Designing a minibinder against a YlbF family regulator

The starting design is a 70-residue helical minibinder that lies against the helices of a YlbF family regulator from Oscillospiraceae, possibly a single domain of that protein.

Target sequence: MEEKIVSMAREIGKLLQEEECYAKMESERIASDADKELQDLIGEFNLKRIAINEEGMKKDRDQEKIQNFNNEMREIYGKIMQNEHMIAYNEAKSELDKIVGRVAAIITNSANGEDPETTDVHQGCSGDCSGCSSCG

Starting binder sequence: DFSIIIKILSIYHKLFASPDGDEAILELLDENENDPDIVLFLLAMVIANPDEFSEEIYDLAKEKYEELIQ

Predicted starting complex, target first:
């Protein structure tokens, strides 16, 4: 019985890897690695976070210097996130994450006693729980 | 290497967008407690943004990082 459940989970894993969004994530990851301008920006981002930590760990740290590094890092972040491969990767990952989240919700809800044939992702309970205080 | 960078950028976005910075740091420290690069990044963000994060969160993040590098 338990072995059947794990076997079905492995089949779900195989199906997830067959999703178009999964293949898109991999292709955009490869394209990102080949994008020299993007890789240079990522390198600059990493150098700024290292600089923040080096200054921040000093006994007499200069907070204005740290804040300037942080502002530069935010500007670099903006350029990274405007890259076409980064955008496409993140969109594909969001789609895959939705599928995984839905499967996880169905499994969790079923384990908590809901009908497996009808249960799905719950919406609207967590943020508007004045009448839902007994949900948790 | 790419997966690490994507994770760092995703964390940066979460911290930038979060209405409760201390809670976001707590969650991320718990999720990444064994990754010194991520914990160091979180510490850097707390150091860089003293008006958004409490001294208690700074002390916690620093303690977590020091535990990992020893």

The binder's first helix rests Phe2, Ile5, Ile6, Leu9 and Tyr12 on a largely hydrophobic surface that includes the target's Ile42, Phe45, Met73, Tyr77, Met86 and Tyr89. Its third helix runs past the target's Arg49, Ile52, Asn53, Met57 and Asn70. All structures and outcomes here are computed rather than measured, so read every effect on binding as a prediction.

Each variant is made from, and compared with, the template, meaning the best design so far. Replacements are always in the binder, and the residues they touch belong to the target.

1. What does L9F+F41G+Y65E do, when Leu9 rests on Phe45, Tyr77 and Ile80, Phe41 on Phe45 and Arg49, and Tyr65 on Met57? Computed binding goes down, and the template stays. The binder shifts, with Phe9 reaching Ile42, Met81 and Met86 and Glu65 forming a salt bridge with Arg61. Gly41 makes little contact, so the missing ring may outweigh those gains, though no replacement is tested alone.

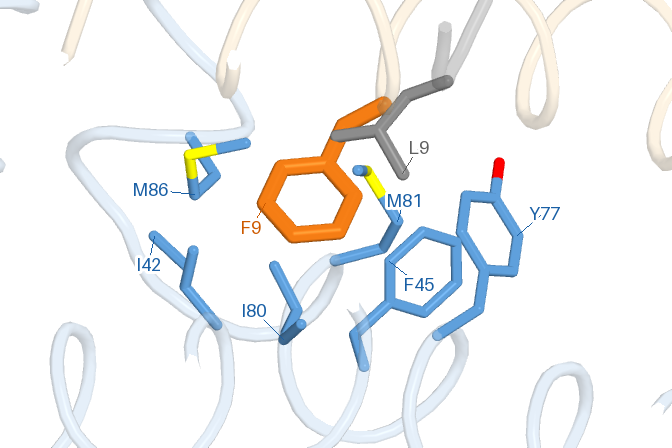
L9F is shown near Phe45, Tyr77 and Met81, with the old side chain gray, the new one orange and target residues blue. Here and below, any dashes link polar atoms that lie close in one sampled model; the text follows the consensus of the predictions, so the two can differ.

2. Can E52R matter, given that the binder's Glu52 lies in a loop with no steady target contact? Predicted affinity is higher, and this variant becomes the template. Arg52 has no steady partner either, so direct contacts do not explain the gain. Removing a negative charge may alter the wider electrostatics or the loop's shape.

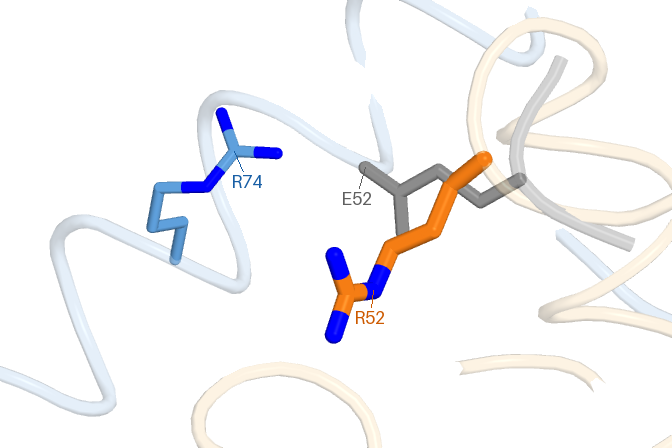
E52R is shown with the target's Arg74.

3. Leu43 of the third helix leans on Met57, so what follows from L43F? The replacement is predicted to be advantageous and is carried forward. Phe43 keeps the same partner, while the binder's Ile47 gains contact with Ile52. An aromatic ring probably offers the flexible methionine a broader surface.

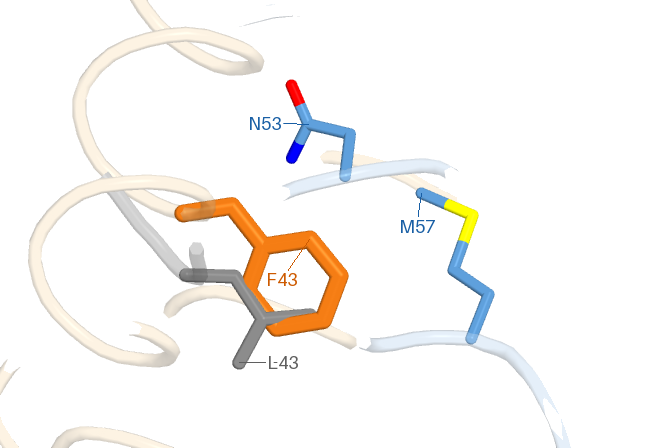
L43F is shown with the target's Asn53 and Met57.

4. How does A48Q fare where the binder's Ala48 sits against Ile52 and Asn70? Computed binding goes down sharply, and the alanine stays. Gln48 hydrogen-bonds to Gln63 and touches Ile66, but the binder's Ala44 and Ile47 both lose Ile52. The longer side chain seems to disturb the close fit of the third helix.

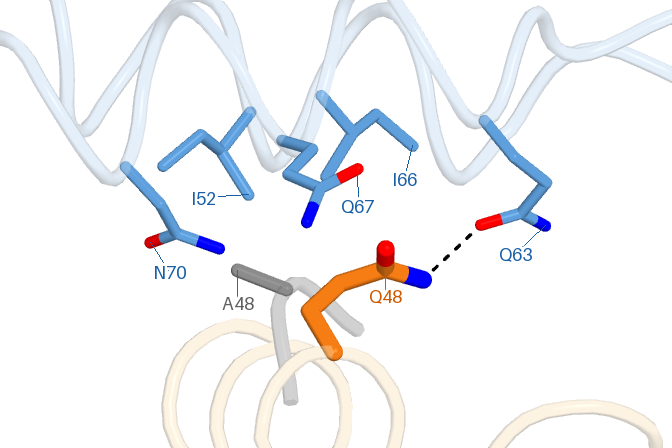
A48Q is shown among the target's Ile52, Gln63, Ile66 and Asn70.

5. What about I6Y, which replaces an isoleucine lying on Met86 and Tyr89? Predicted affinity is lower, so the template is unchanged. Tyr6 turns toward Arg29 and Ser32 and hydrogen-bonds to Asp33, while the binder's Phe2 loses Arg29, Ser32 and Tyr89. In this orientation the tyrosine appears to compete for the space Phe2 occupied.

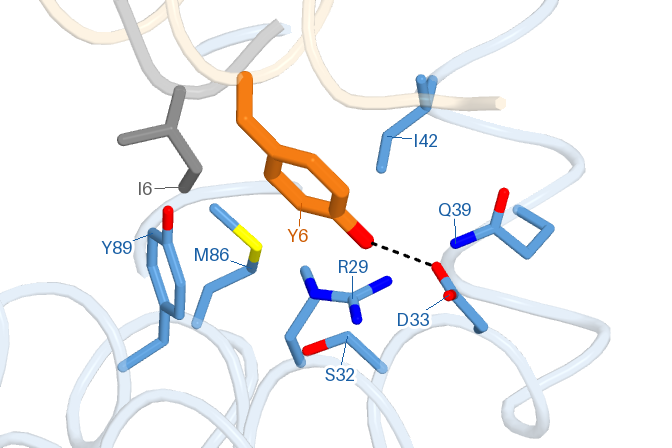
I6Y is shown with the target's Arg29, Ser32, Asp33, Met86 and Tyr89.

6. The binder's Met45 meets the target's Met73, so what is the effect of M45N? It is predicted to be very damaging and is dropped. Asn45 finds no steady partner, and the binder's Asn49 loses its hydrogen bond to Asn70. A short polar side chain is probably a poor substitute in this hydrophobic contact.

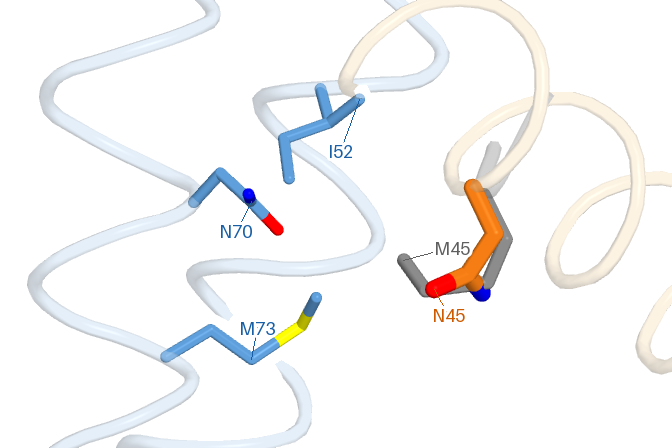
M45N is shown with the target's Ile52, Asn70 and Met73.

7. What comes of H13W+F41W+A48S, where His13 grazes Tyr77, Phe41 lies on Phe45 and Arg49, and Ala48 meets Ile52 and Asn70? Predicted affinity is much lower, and none is kept. Trp13 settles on Tyr77, Trp41 trades Phe45 for Met73, and Ser48 makes only faint contacts. The binder's Ala44 and Met45 lose packing too, suggesting a disturbed third helix without singling out a cause.

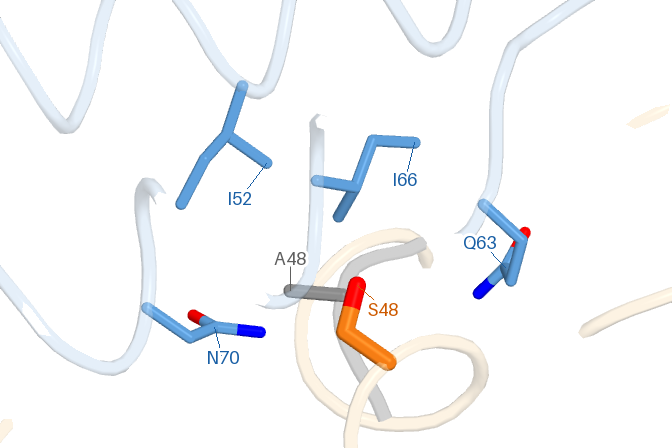
A48S is shown with the target's Ile52, Gln63, Ile66 and Asn70.

8. Phe2 touches Arg29, Ser32 and Tyr89, Ile8 touches Phe45, and Ile47 lies against Ile52, Gly56 and Ile66, so how does F2L+I8Y+I47S perform? Computed binding goes down steeply, leaving the template in place. Tyr8 moves to Arg49, while Leu2 and Ser47 hardly reach the target. Lost packing on both helices is the likely reason.

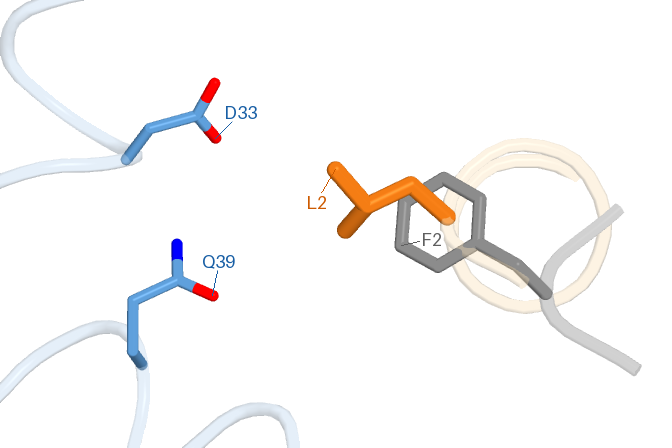
F2L is shown near the target's Asp33 and Gln39, with the old binder laid onto the new pose.

9. What happens with Y12V+L40I+I47T, when Tyr12 spans Phe45, Met73, Arg74 and Tyr77, Leu40 rests on Asn53, and Ile47 sits by Ile52, Gly56 and Ile66? The combination is predicted to be highly damaging and is set aside. Val12 retains only Tyr77, Ile40 only its backbone hydrogen bond to Asn53, and Thr47 loses Gly56. Valine probably cannot cover the ring's surface, although the other replacements may contribute.

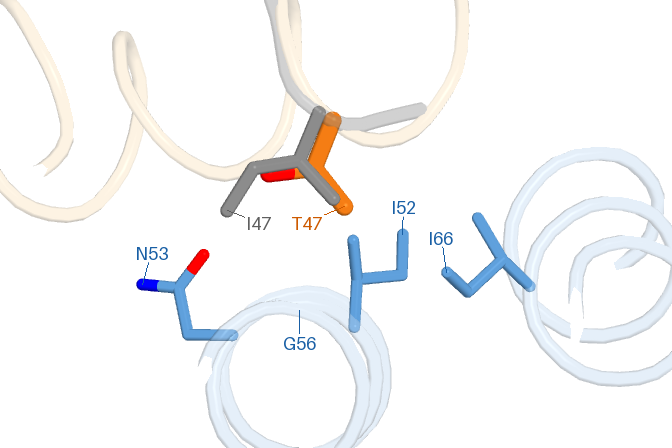
I47T is shown with the target's Ile52, Asn53, Gly56 and Ile66.

10. How does I6T+L9F+I47R compare, given Ile6 on Met86 and Tyr89, Leu9 on Phe45, Tyr77 and Ile80, and Ile47 on Ile52, Gly56 and Ile66? Predicted affinity is lower, and the template holds. Phe9 broadens its contacts, but Thr6 only brushes its partners. Arg47 hydrogen-bonds to the Gly56 backbone while giving up Ile52 and Ile66 and approaching the positive Arg61. Lost packing and charge repulsion could both be responsible.

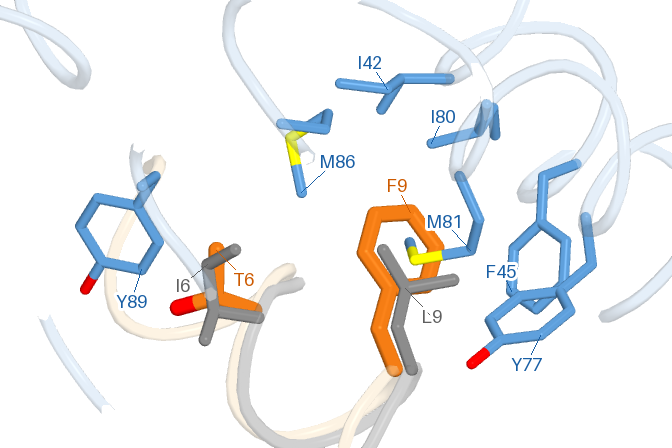
L9F and I6T are shown with the target's Phe45, Tyr77, Ile80, Met86 and Tyr89.

11. What does F2L+L9W+Y65D bring, with Phe2 on Arg29, Ser32 and Tyr89, Leu9 on Phe45, Tyr77 and Ile80, and Tyr65 on Met57? Computed binding goes down a long way, so the variant is discarded. Leu2 loses Arg29, Asp65 hydrogen-bonds to Asn53, and Trp9 contacts only Tyr77. The binder's Tyr12 also loses Phe45 and Met73, hinting that tryptophan is too bulky here.

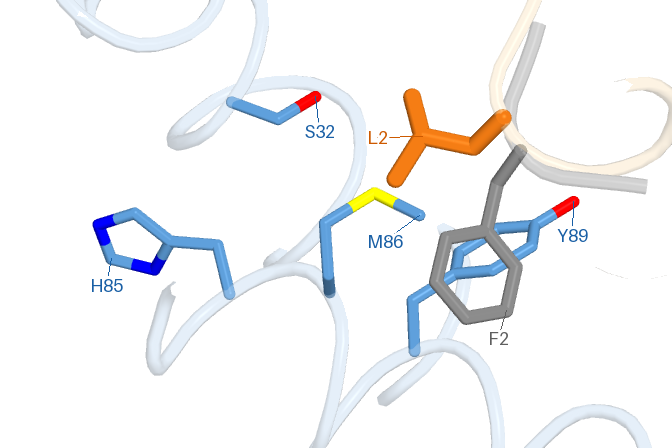
F2L is shown with the target's Ser32, Met86 and Tyr89, with the old binder laid onto the new pose.

12. Ile6 lies on Met86 and Tyr89, Ser10 has no steady partner, and Asp37 just reaches Arg49, so what results from I6Y+S10K+D37E? Computed binding goes up, and all three enter the template. Tyr6 now keeps both partners and hydrogen-bonds to Asn90, which Lys10 touches lightly. The longer Glu37 forms a salt bridge with Arg49. Because I6Y alone was unfavorable, the gain probably depends on its companions, through the salt bridge or the different tyrosine orientation.

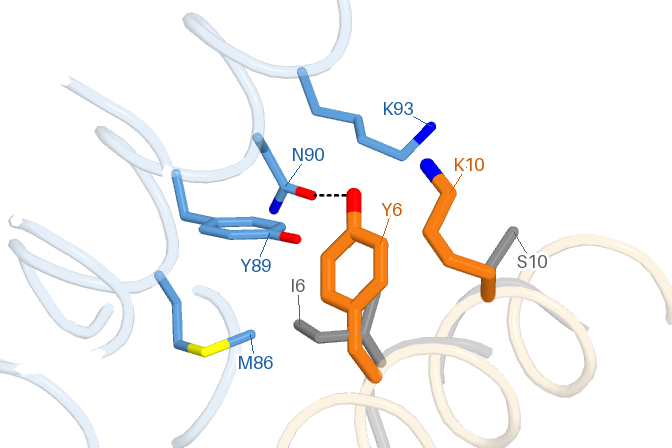
I6Y and S10K are shown with the target's Met86, Tyr89, Asn90 and Lys93.

13. What is the effect of L40G, when Leu40 contacts Asn53 through both side chain and backbone? It is predicted to be tolerated, with about the same binding, and the template keeps leucine. Gly40 loses the packing but preserves the backbone hydrogen bond, suggesting that the leucine side chain adds little.

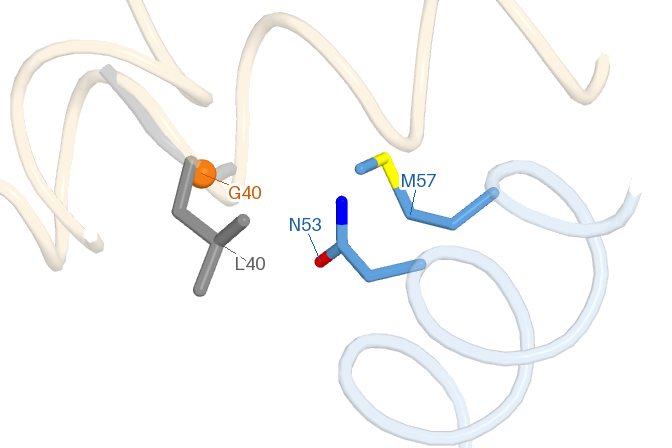
L40G is shown with the target's Asn53 and Met57.

14. Tyr58, on the binder's fourth helix, hydrogen-bonds to Arg61, so what does Y58F change? Predicted affinity is essentially unchanged, and the tyrosine stays. Phe58 lies against Arg61 instead. Either the hydrogen bond is worth little or the ring's contact makes up for it.

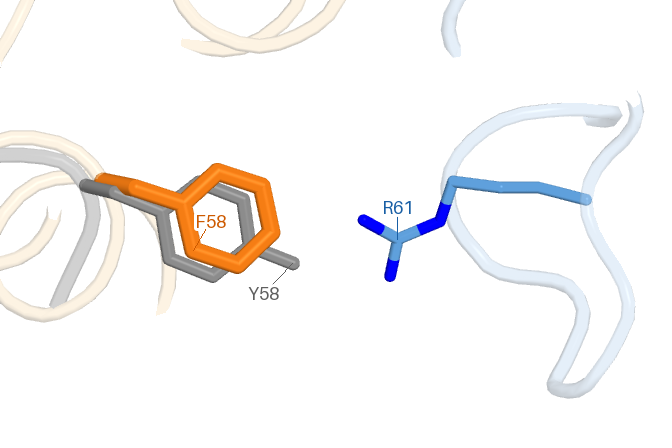
Y58F is shown with the target's Arg61.

15. How does I5V+Y12F+F41M turn out, with Ile5 on Ile42, Tyr12 on Phe45, Met73 and Tyr77, and Phe41 on Phe45 and Arg49? Predicted affinity is far lower, and the template stands. Val5 and Phe12 keep their partners, whereas Met41 makes only slight contact. That points toward the lost ring at position 41, although a shorter Val5 or the missing hydroxyl at 12 could also matter.

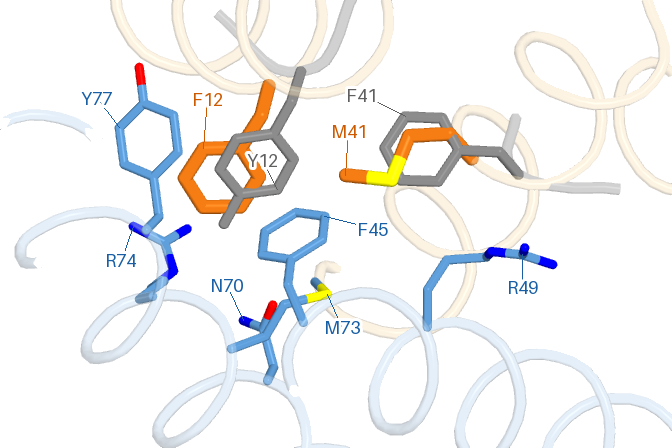
Y12F and F41M are shown with the target's Phe45, Arg49, Met73 and Tyr77.

16. What does S3F+F16M+L40Q do, when Ser3 has no steady partner, Phe16 touches Arg74, and Leu40 rests on Asn53? The set is predicted to be advantageous and becomes the template. Phe3 lies on Arg29, Met16 meets Tyr77, and Gln40 hydrogen-bonds to Asn53 and to the side chain and backbone of Arg49. An amide plausibly suits this polar patch better than leucine, but the credit cannot be divided.

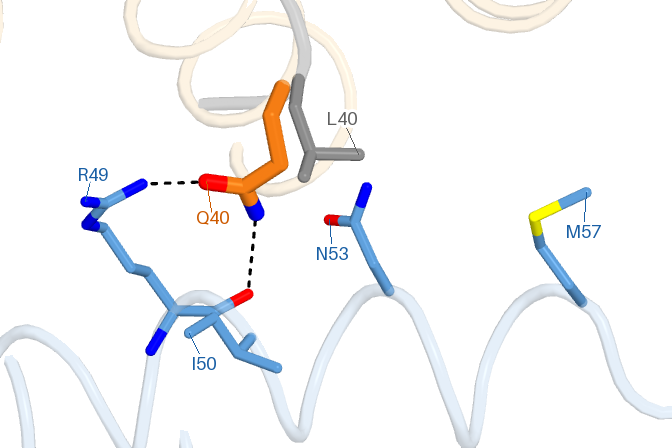
L40Q is shown with the target's Arg49, Ile50, Asn53 and Met57.

17. What does F2L do alone, with Phe2 still against Arg29, Ser32 and Tyr89? Computed binding goes down, so phenylalanine stays. Leu2 holds only Arg29, and the binder's Leu9 loses Ile80. The larger ring seems to seat this end of the helix better.

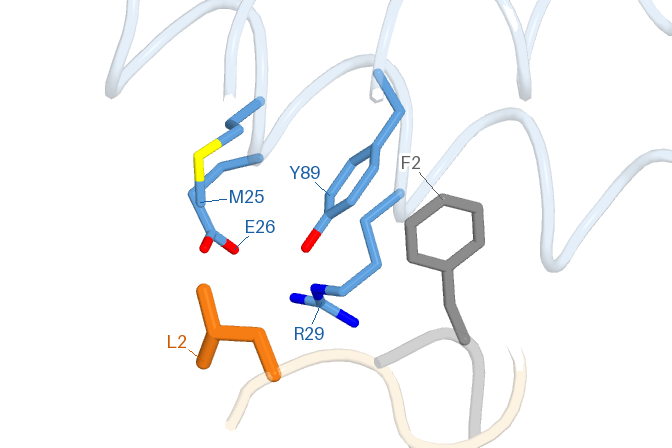
F2L is shown with the target's Arg29 and Tyr89, with the old binder laid onto the new pose.

18. How does A48Q behave in the present template, where Ala48 still meets Ile52 and Asn70? Predicted affinity is much lower, and the replacement is rejected. Gln48 keeps both partners, but the binder's Gln40 loses its hydrogen bonds to Arg49. As in variant 4, extra length here appears to unsettle contacts farther along the helix.

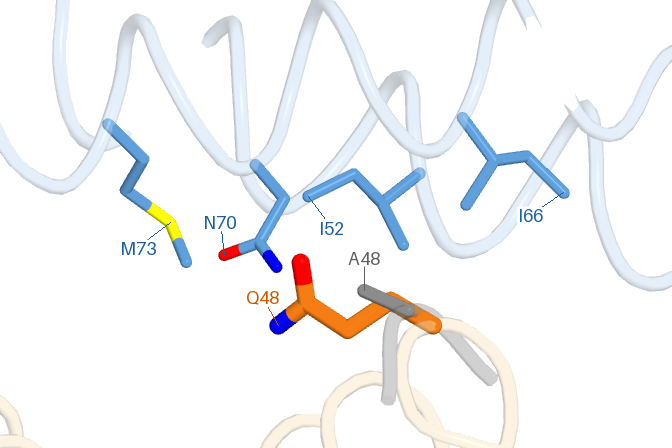
A48Q is shown with the target's Ile52, Ile66, Asn70 and Met73.

19. Ile8 touches Phe45, Leu9 sits among Phe45, Tyr77, Ile80 and Met81, and Phe41 meets Phe45, Arg49 and Met73, so what follows from I8V+L9E+F41Y? The variant is predicted to be severely damaging and is not adopted. Val8 keeps Phe45, but Glu9 retains only Tyr77 and Tyr41 only Arg49. Placing a charge in a hydrophobic site is a likely cost, perhaps compounded by the added hydroxyl at 41.

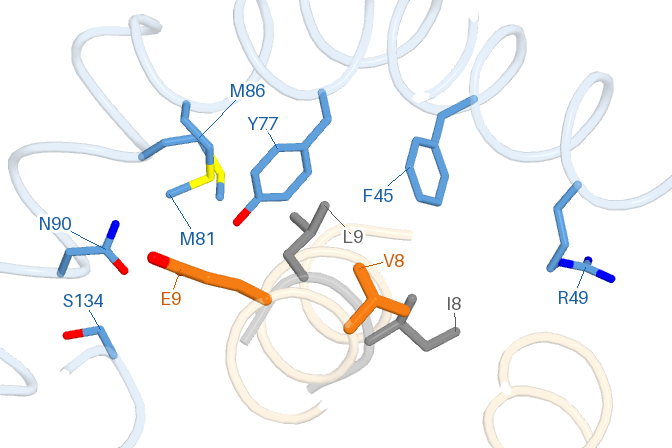
L9E and I8V are shown with the target's Phe45, Arg49, Tyr77 and Met81.

The best design overall is variant 16, carrying S3F+I6Y+S10K+F16M+D37E+L40Q+L43F+E52R. Its predicted affinity is much higher than that of the starting design, and its interface is modeled with confidence.

Final binder sequence: DFFIIYKILKIYHKLMASPDGDEAILELLDENENDPEIVQFLFAMVIANPDRFSEEIYDLAKEKYEELIQ

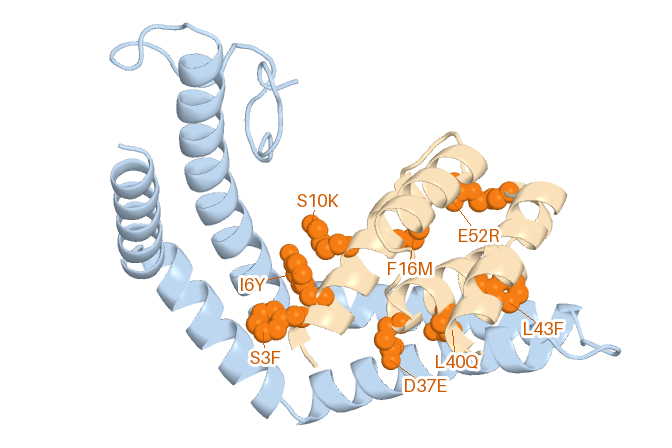
The final complex is shown with the target pale blue, the binder pale orange and the side chains that differ from the start as orange spheres.

On the binder's first helix, the predictions favor Phe2 against the target's Arg29 and Tyr89, with Leu9 and Tyr12 covering the surface around Phe45 and Tyr77. On the third helix they favor Phe41 over Phe45 and Arg49, Phe43 on Met57, Met45 near Met73, and Ile47 and a small Ala48 beside Ile52. Single replacements support the choices at positions 2, 43, 45 and 48, while the others rest on combined changes.

The target's polar residues appear to suit side chains that can reach and pair with them: Glu37 for Arg49, Gln40 for Arg49 and Asn53, and Tyr6 for Asn90, the last favored only alongside Lys10 and Glu37. Arginine is preferred to glutamate at binder position 52, for unclear reasons. The predictions argue against lengthening Ala48, giving up the rings at 2, 12 or 41, and putting polar or charged side chains at 9, 45 or 47. A new hydrogen bond is not expected to help if it costs the packing around it.